Nanobody design against a putative bacterial aminotransferase

The starting design is a 118-residue nanobody that sits against a helical face of a putative bacterial N-acetyl-LL-diaminopimelate aminotransferase. All structures here are computed, so every effect on binding is a prediction and not a measurement.

Target sequence: MHQMMAAFKQRRDMFVAGLNEIPGISCRMPRGAFYAFANIRGTGMDSRACADFFLEQAGVACLSGASFGAAGEGFIRFSYANSLENLQEALERIRTALQKR

Starting nanobody: QVQLVESGGGLVQAGGSLRLSCAASRSIPGLRIRGWYRQAPGKQRELVADIYTKSYIIYADSVKGRFTIARDNAKNTAYLQMNSLKPEDTAVYYCNAKIFSEDTEDLWGQGTQVTVSS

Structure prediction before any mutation:
């Protein structure tokens, strides 16, 4: 229990920090477990196009914020329930895909 | 083909400082220098510092507050500033990188000796 909570906090902290270092993306520290909501308005894409882009060009599955209604537009939901290694790989793939755009 | 080259090791008295450098021999897509490990004689290699992002860094408890890692992505170089060195910091220090591709690979340097005398 205690070690499991510490591991998720570490994954969350690293993943949120990494998202905020990608040009066009910002992310507030989530209060709940498992999900980060990234503001992707700086990418120039709407959330549905951005989710498709991350899946097709970075191989990162995520959920368009528009799935939660109009108030969710401009955001992408990412799961950080993954290993640190996989999260780091996802961040690198997203950064690289956006750079090539 | 790409190599990690460590430099900056040497002999130093306790309380002294050293700055290690690690440079990739050439730039390749997906290469990220991750950090530093060390291995003392008769011991297993242990993490010293791991830089996941510019702002998310993990240090071994034994070096927190004394060692600082930084990465210069433009130069494909990482640095380890080691202050307040102690004899127990004596080890071979290895730079580590990952190459993120279809098969993510670990890349290790040859190591640089750090010896801290009392």
């Amino acid at each position: 229990m205690h070690q499991m909570m510490a591991a998720f906090k570490q994954r969350r902290d690293m993943f949120v920090a990494g998202l905020n270092e990608i040009p066009g993306i910002s992310c507030r520290m989530p209060r709940g477990a498992f999900y980060a909501f990234a503001n992707i308005r700086g990418t120039g894409m709407d959330s549905r196009a951005c989710a498709d882009f991350f899946l097709e060009q970075a191989g990162v599955a995520c959920l368009s914020g528009a799935s939660f209604g109009a108030a969710g537009e401009g955001f992408i939901r990412f799961s950080y329930a993954n290993s640190l290694e996989n999260l780091q790989e996802a961040l690198e793939r997203i950064r690289t895909a956006l750079q090539k755009r | 083909q790409v190599q990690l080259v460590e430099s900056g090791g040497g002999l130093v008295q306790a309380g002294g400082s050293l700055r290690l450098s690690c440079a990739a021999s050439r730039s390749i897509p997906g290469l990220r220098i991750r950090g530093w490990y060390r291995q003392a004689p008769g011991k297993q290699r242990e993490l010293v510092a791991d830089i996941y992002t510019k702002s998310y860094i993990i240090y071994a408890d034994s070096v927190k507050g004394r060692f600082t890692i930084a990465r210069d992505n433009a130069k494909n170089t990482a640095y380890l500033q080691m202050n307040s060195l102690k004899p127990e910091d004596t080890a071979v220090y290895y730079c580590n990188a990952k190459i993120f591709s279809e098969d993510t690979e670990d890349l290790w340097g040859q190591g640089t000796q750090v010896t801290v005398s009392s």

Numbering is sequential along each chain and follows no antibody scheme. CDR2 supplies much of the starting interface: Y52 lies against target M14, L84 and Q88, Y56 covers target Q10, D13 and M14, and T53, K54 and S55 hydrogen-bond to target E21. From CDR1, R32 forms a salt bridge with target E92 and R34 hydrogen-bonds to target Q88. In CDR3, F100 rests on target Q88, E89 and E92.

Step 1. The binder receives G30S, Y56T and I58R. G30 has no stable partner, Y56 covers target Q10, D13 and M14, and I58 grazes target Q10. Predicted affinity falls sharply from that of the starting design, which is retained. The variant has no reliable placement on the target. Losing the aromatic ring is a plausible cause, though the other mutations may contribute.

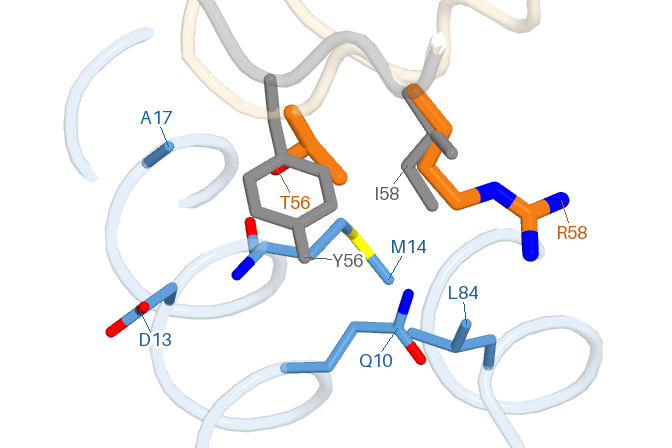
Y56T and I58R overlaid on the earlier pose near target Q10, D13 and M14, with old side chains gray, new ones orange and target residues blue. Only one of the repeated predictions is pictured each time, with dashes for its possible hydrogen bonds; the text goes by what most predictions agree on, which may be fewer bonds.

Step 2. Y56N alone replaces the binder ring lying over target Q10, D13 and M14. This is predicted to be very damaging and is dropped. No dependable bound arrangement emerges, suggesting that a short polar amide cannot replace the ring's broad packing surface.

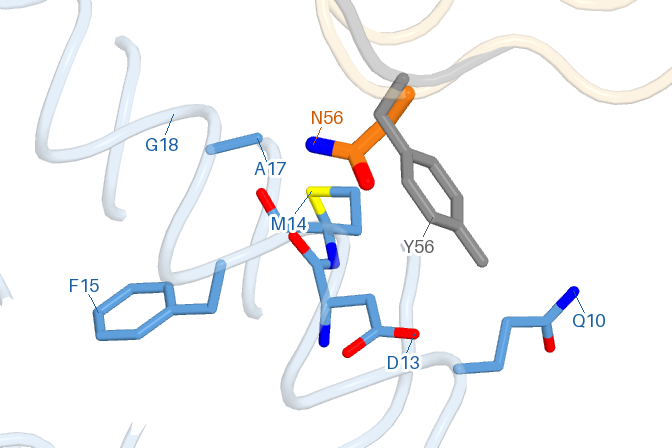
Y56N overlaid on the earlier pose, with target Q10, D13, M14 and A17.

Step 3. R32V, S55Y and F100T alter all three binder loops. R32 pairs with target E92, S55 hydrogen-bonds to target E21, and F100 rests on target Q88, E89 and E92. Predicted binding is greatly reduced, so the starting design stands. The variant's position is uncertain, and the removal of a charge, the added bulk and the loss of a ring could each be responsible.

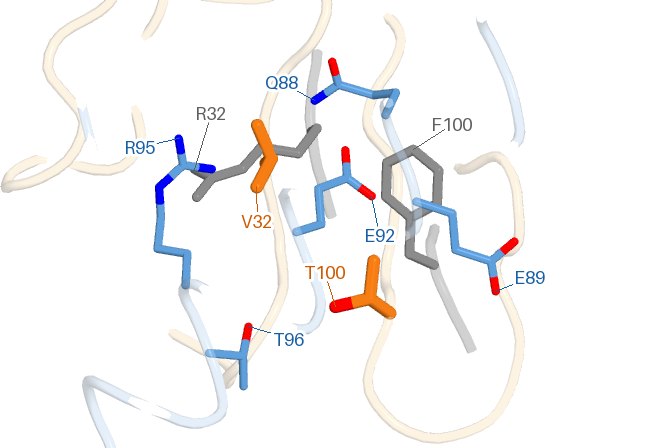
F100T and R32V beside target Q88, E89, E92 and R95.

Step 4. S55L puts leucine in place of the binder serine that bonds to target E21 through both backbone and side chain. The mutation is expected to hurt badly and is not kept. No convincing complex forms in the model, perhaps because leucine removes the hydroxyl and crowds a carboxylate with hydrocarbon.

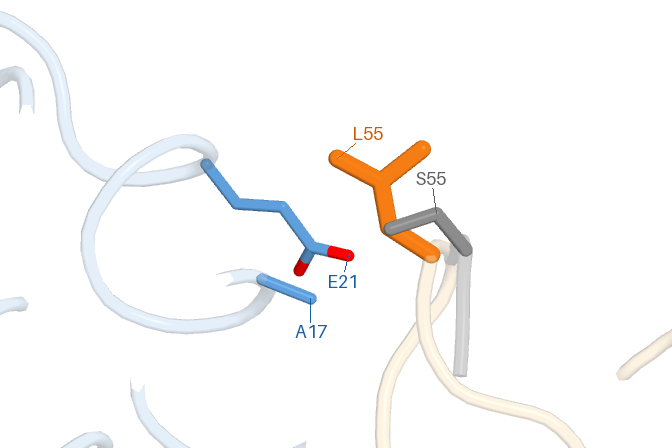
S55L beside target A17 and E21.

Step 5. S55T changes the same binder serine at target E21 to threonine. Predicted affinity rises, making this the best design so far. T55 keeps both the backbone and side-chain hydrogen bonds. Those unchanged contacts do not explain the gain, although a branched side chain may steady the loop while preserving the hydroxyl.

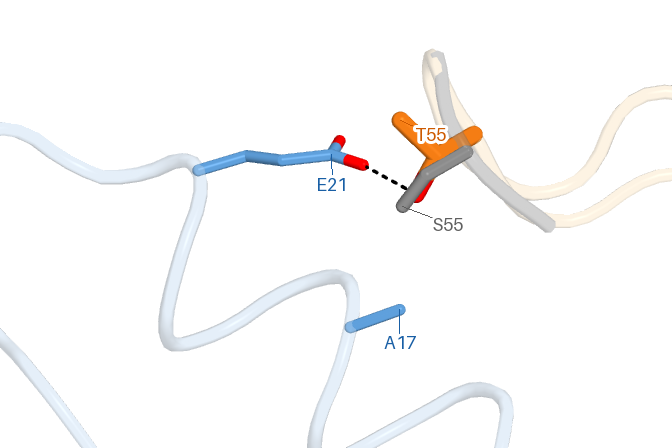
S55T beside target A17 and E21.

Step 6. Y52F removes the hydroxyl from a binder tyrosine that lies against target M14, L84 and Q88 and, in the best design so far, hydrogen-bonds to target E85. Predicted affinity is much lower, and the mutation is set aside. The variant cannot be placed with confidence. The bond to target E85 may matter in this sequence context.

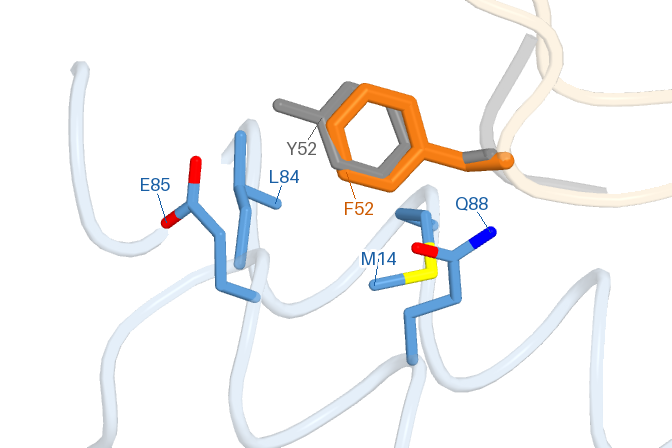
Y52F among target M14, L84, E85 and Q88.

Step 7. R34K, Y52F and S101G are made together. Binder R34 now forms a salt bridge with target E85, binder Y52 hydrogen-bonds to that same glutamate, and binder S101 has a backbone hydrogen bond with target R93. Predicted binding is improved, and all three mutations carry forward. F52 retains the packing against target M14, L84 and Q88 and a backbone bond to that glutamine. K34 has no stable partner, while G101 makes a backbone bond with target E89. Since Y52F alone is predicted to be damaging, one or both companions apparently compensate, perhaps by letting the binder settle without polar bonds to target E85.

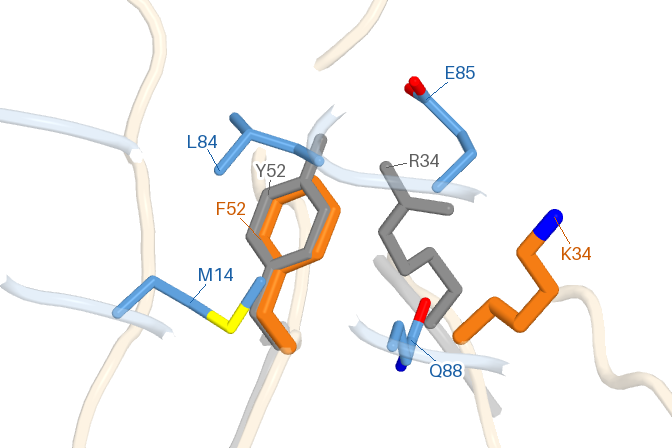
Y52F and R34K with target M14, L84, E85 and Q88.

Step 8. The binder mutations are R32E, F52Y and Y56R. R32 pairs with target E92 close to target R95, while the rings of F52 and Y56 both touch target M14. The combination is predicted to be highly damaging and is discarded. It yields no trustworthy pose. Glutamate could suit target R95 but would probably repel target E92, and losing the ring at binder position 56 is another likely cost.

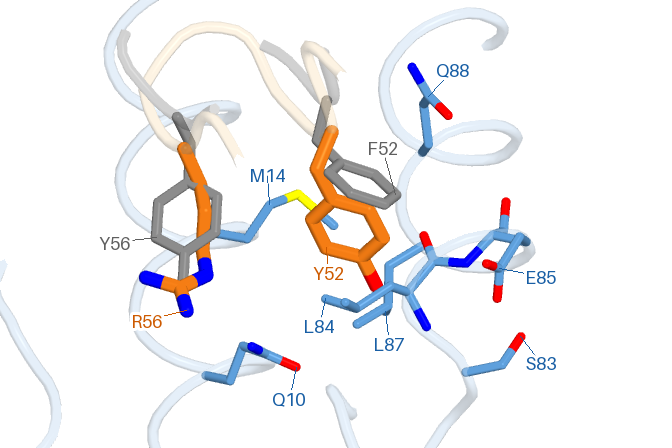
F52Y and Y56R overlaid on the earlier pose, with target Q10, M14, L84, E85 and Q88.

Step 9. G30N, Y56F and I58L revisit the binder positions of step 1. G30 has no regular contact, Y56 covers target Q10, D13 and M14, and I58 brushes target Q10 and L84. Predicted affinity is higher, and this becomes the best design so far. N30 gains a hydrogen bond to target T96, while F56 and L58 preserve their predecessors' contacts. Elsewhere, binder K34 gains a hydrogen bond to target Q88, and binder R32 loses its packing against target E92 but keeps the salt bridge. The new bonds may explain the gain, though no mutation is isolated. Position 56 appears to need its ring more than its hydroxyl.

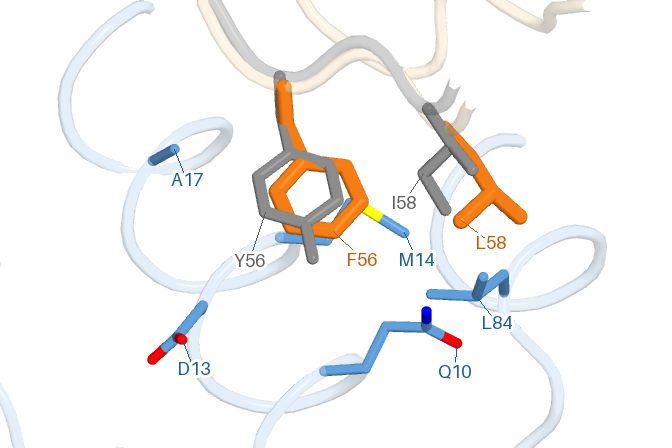
Y56F and I58L near target Q10, D13, M14 and L84.

Step 10. F52D, F56A and G101H replace both binder rings around target M14, along with the glycine whose backbone bond reaches target E89. Predicted affinity falls steeply, and none is adopted. No clear binding mode remains. Stripping away aromatic surface and putting a charge beside target M14 and L84 are likely costs, while the histidine's effect cannot be separated.

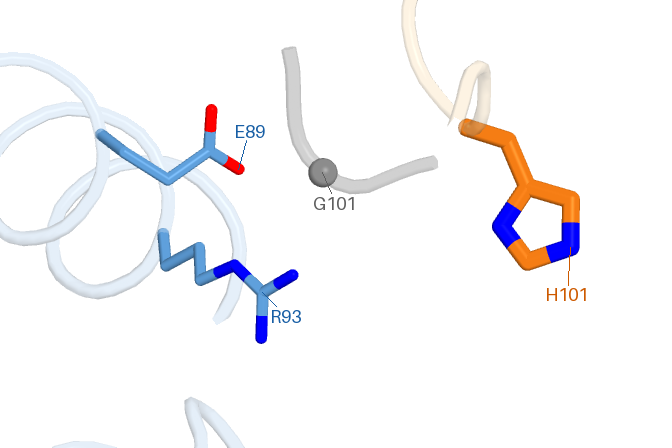
G101H overlaid on the earlier pose, with target E89 and R93.

Step 11. T53N, F56Q and L58M all fall in CDR2. T53 touches target M14 and G18 and hydrogen-bonds to target E21, F56 covers target Q10, D13 and M14, and L58 skims target Q10 and L84. The set is expected to hurt severely and is left behind. The binder's placement becomes unreliable. This fits the earlier losses of the ring at position 56, although the other mutations may add to the cost.

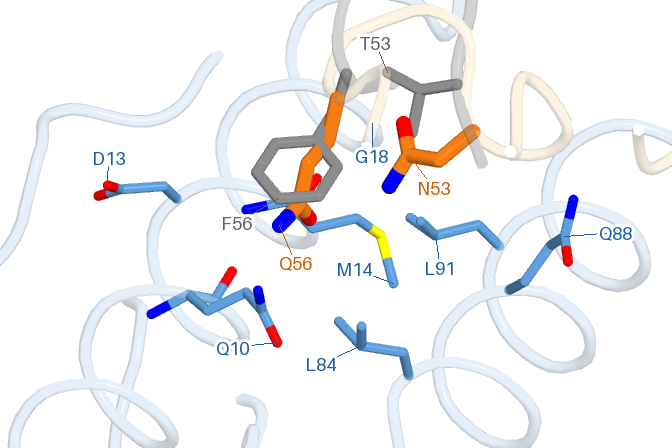
T53N and F56Q overlaid on the earlier pose, with target Q10, D13, M14 and G18.

Step 12. F52Y is combined with K98R and F100R. Binder F52 lies against target M14, L84, E85 and Q88, K98 just reaches target E89, and F100 rests on target Q88, E89 and E92. Predicted binding is strongly reduced, so the best design so far is retained. Y52 regains the hydrogen bond to target E85, R98 has no lasting contact, and R100 forms a salt bridge with target E89 while touching target E92. However, the salt bridge from binder R32 to target E92 and the backbone bond from binder G101 to target E89 disappear. The new polar contacts seem not to repay these losses and the reduced packing, even on an acidic surface.

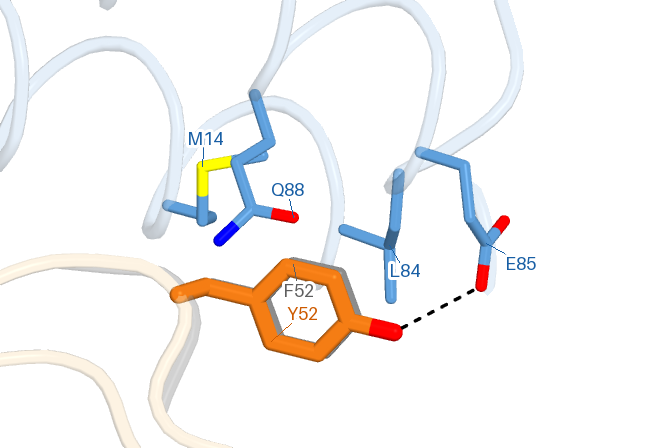
F52Y among target M14, L84, E85 and Q88.

Step 13. The binder takes R32K, F52I and T53I. R32 pairs with target E92, F52 occupies the patch around target M14 and L84, and T53 hydrogen-bonds to target E21. Predicted affinity is far lower, and the variant is dropped. K32 keeps the salt bridge, but I52 no longer reaches target L84 or E85. I53 contacts target M14, A17, G18 and E21 without the hydrogen bond, and binder I51 loses a backbone bond to target Q88. Poorer coverage at position 52 and the missing bonds probably outweigh the added packing.

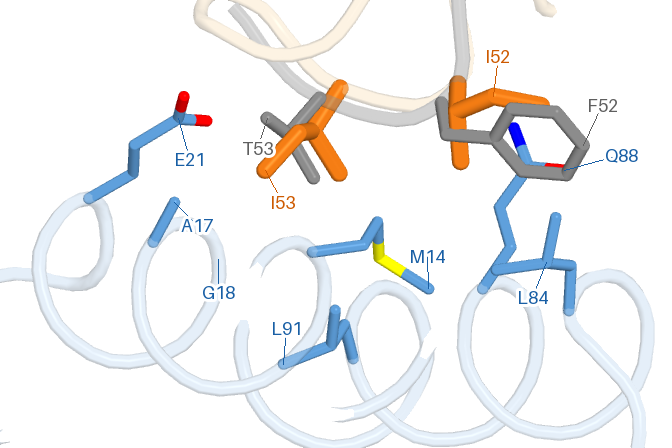
T53I and F52I with target M14, A17, E21, L84 and Q88.

Step 14. F52M, T53V and G101F change the binder ring at target M14 and L84, the threonine bonded to target E21, and the glycine bonded to target E89. Predicted affinity falls, and the mutations are not kept. M52 still reaches target M14, L84 and Q88, while V53 trades its hydrogen bond for broader packing. F101 keeps the backbone bond and spreads over target E89, E92, R93 and T96. Packing against target E21 shifts from binder K54 to T55, and binder I51 again loses its bond to target Q88. Extra nonpolar contact apparently does not make up for the lost bonds and the ring at position 52.

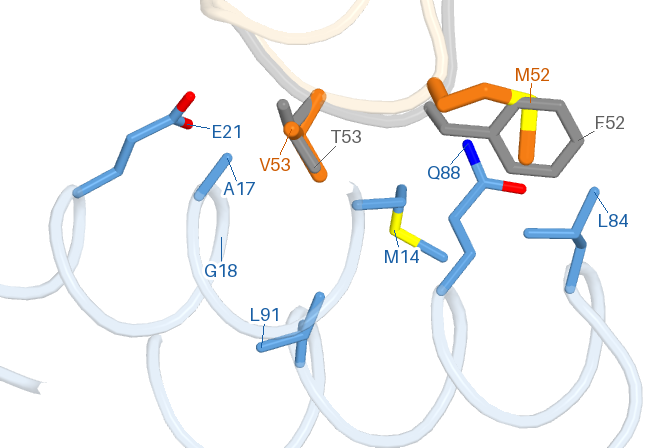
T53V and F52M with target M14, A17, E21, L84 and Q88.

Step 15. K54R exchanges a binder lysine that leans on target E21 and makes a backbone hydrogen bond to it. Predicted binding is essentially unchanged, and lysine stays. R54 makes the same contacts, and binder T55 adds some packing against target E21. Either long, basic side chain seems adequate, plausibly because the hydrogen bond involves the backbone.

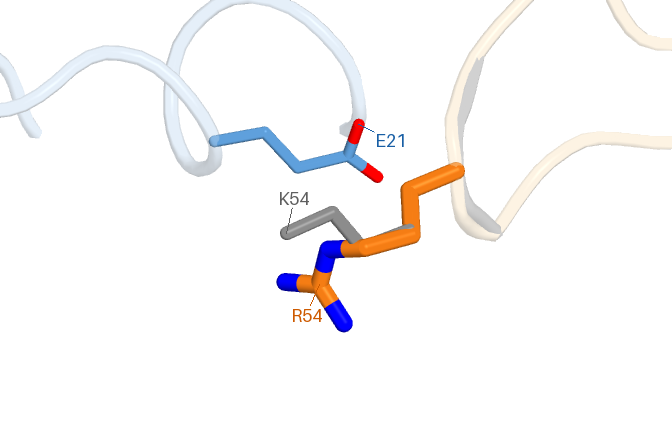
K54R beside target E21.

Step 16. I28V shortens a CDR1 side chain that has no persistent contact with the target. It is predicted to be tolerated, with no clear gain, so isoleucine remains. V28 also lacks a partner, which probably explains the neutral result.

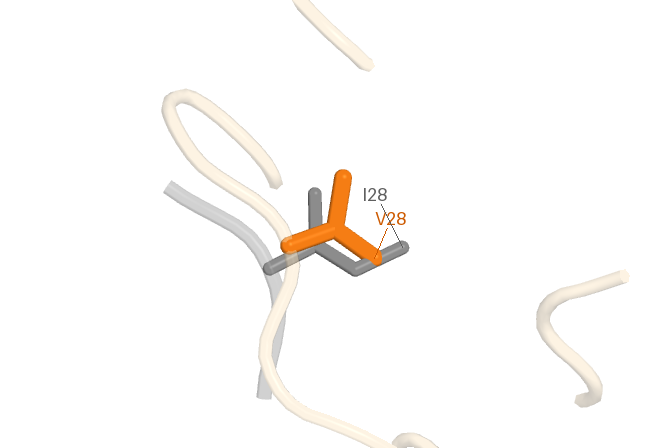
I28V, with no target residue near enough to be drawn.

The best design overall comes from step 9 and carries G30N, R34K, Y52F, S55T, Y56F, I58L and S101G. Its predicted binding is greatly improved over the start, and its interface is modelled with confidence.

Final nanobody: QVQLVESGGGLVQAGGSLRLSCAASRSIPNLRIKGWYRQAPGKQRELVADIFTKTFILYADSVKGRFTIARDNAKNTAYLQMNSLKPEDTAVYYCNAKIFGEDTEDLWGQGTQVTVSS

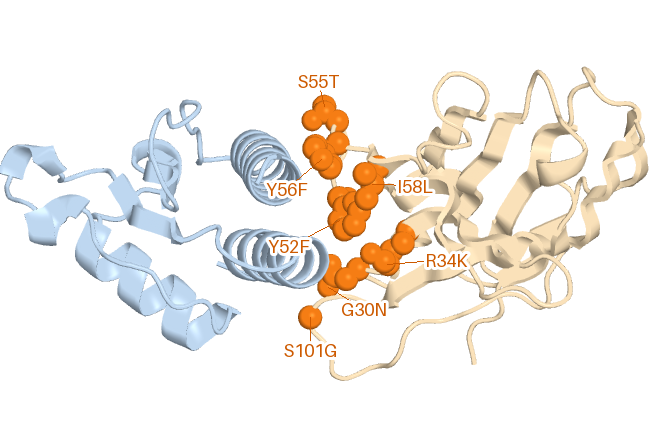
The final complex, with the target pale blue, the binder pale orange and side chains that differ from the start shown as orange spheres.

The predictions favor a binder with aromatic rings at positions 52 and 56 around target M14. Phenylalanine serves at both, but at 52 it is favored only in the company of R34K and S101G. At target E21, they favor threonines at binder positions 53 and 55, with lysine or arginine between them. Along target Q88 to T96, the preferred binder has a positive charge at 32, phenylalanine at 100, hydrogen bonds from N30 and K34, and backbone bonds from I51 and G101, although the evidence for these comes from combined mutations. The clearest things to avoid are losing the ring at binder position 56 and putting a bulky nonpolar residue at 55. More tentatively, the predictions disfavor an acidic residue at 32, a nonaromatic one at 52, and any added charge or packing that costs existing hydrogen bonds.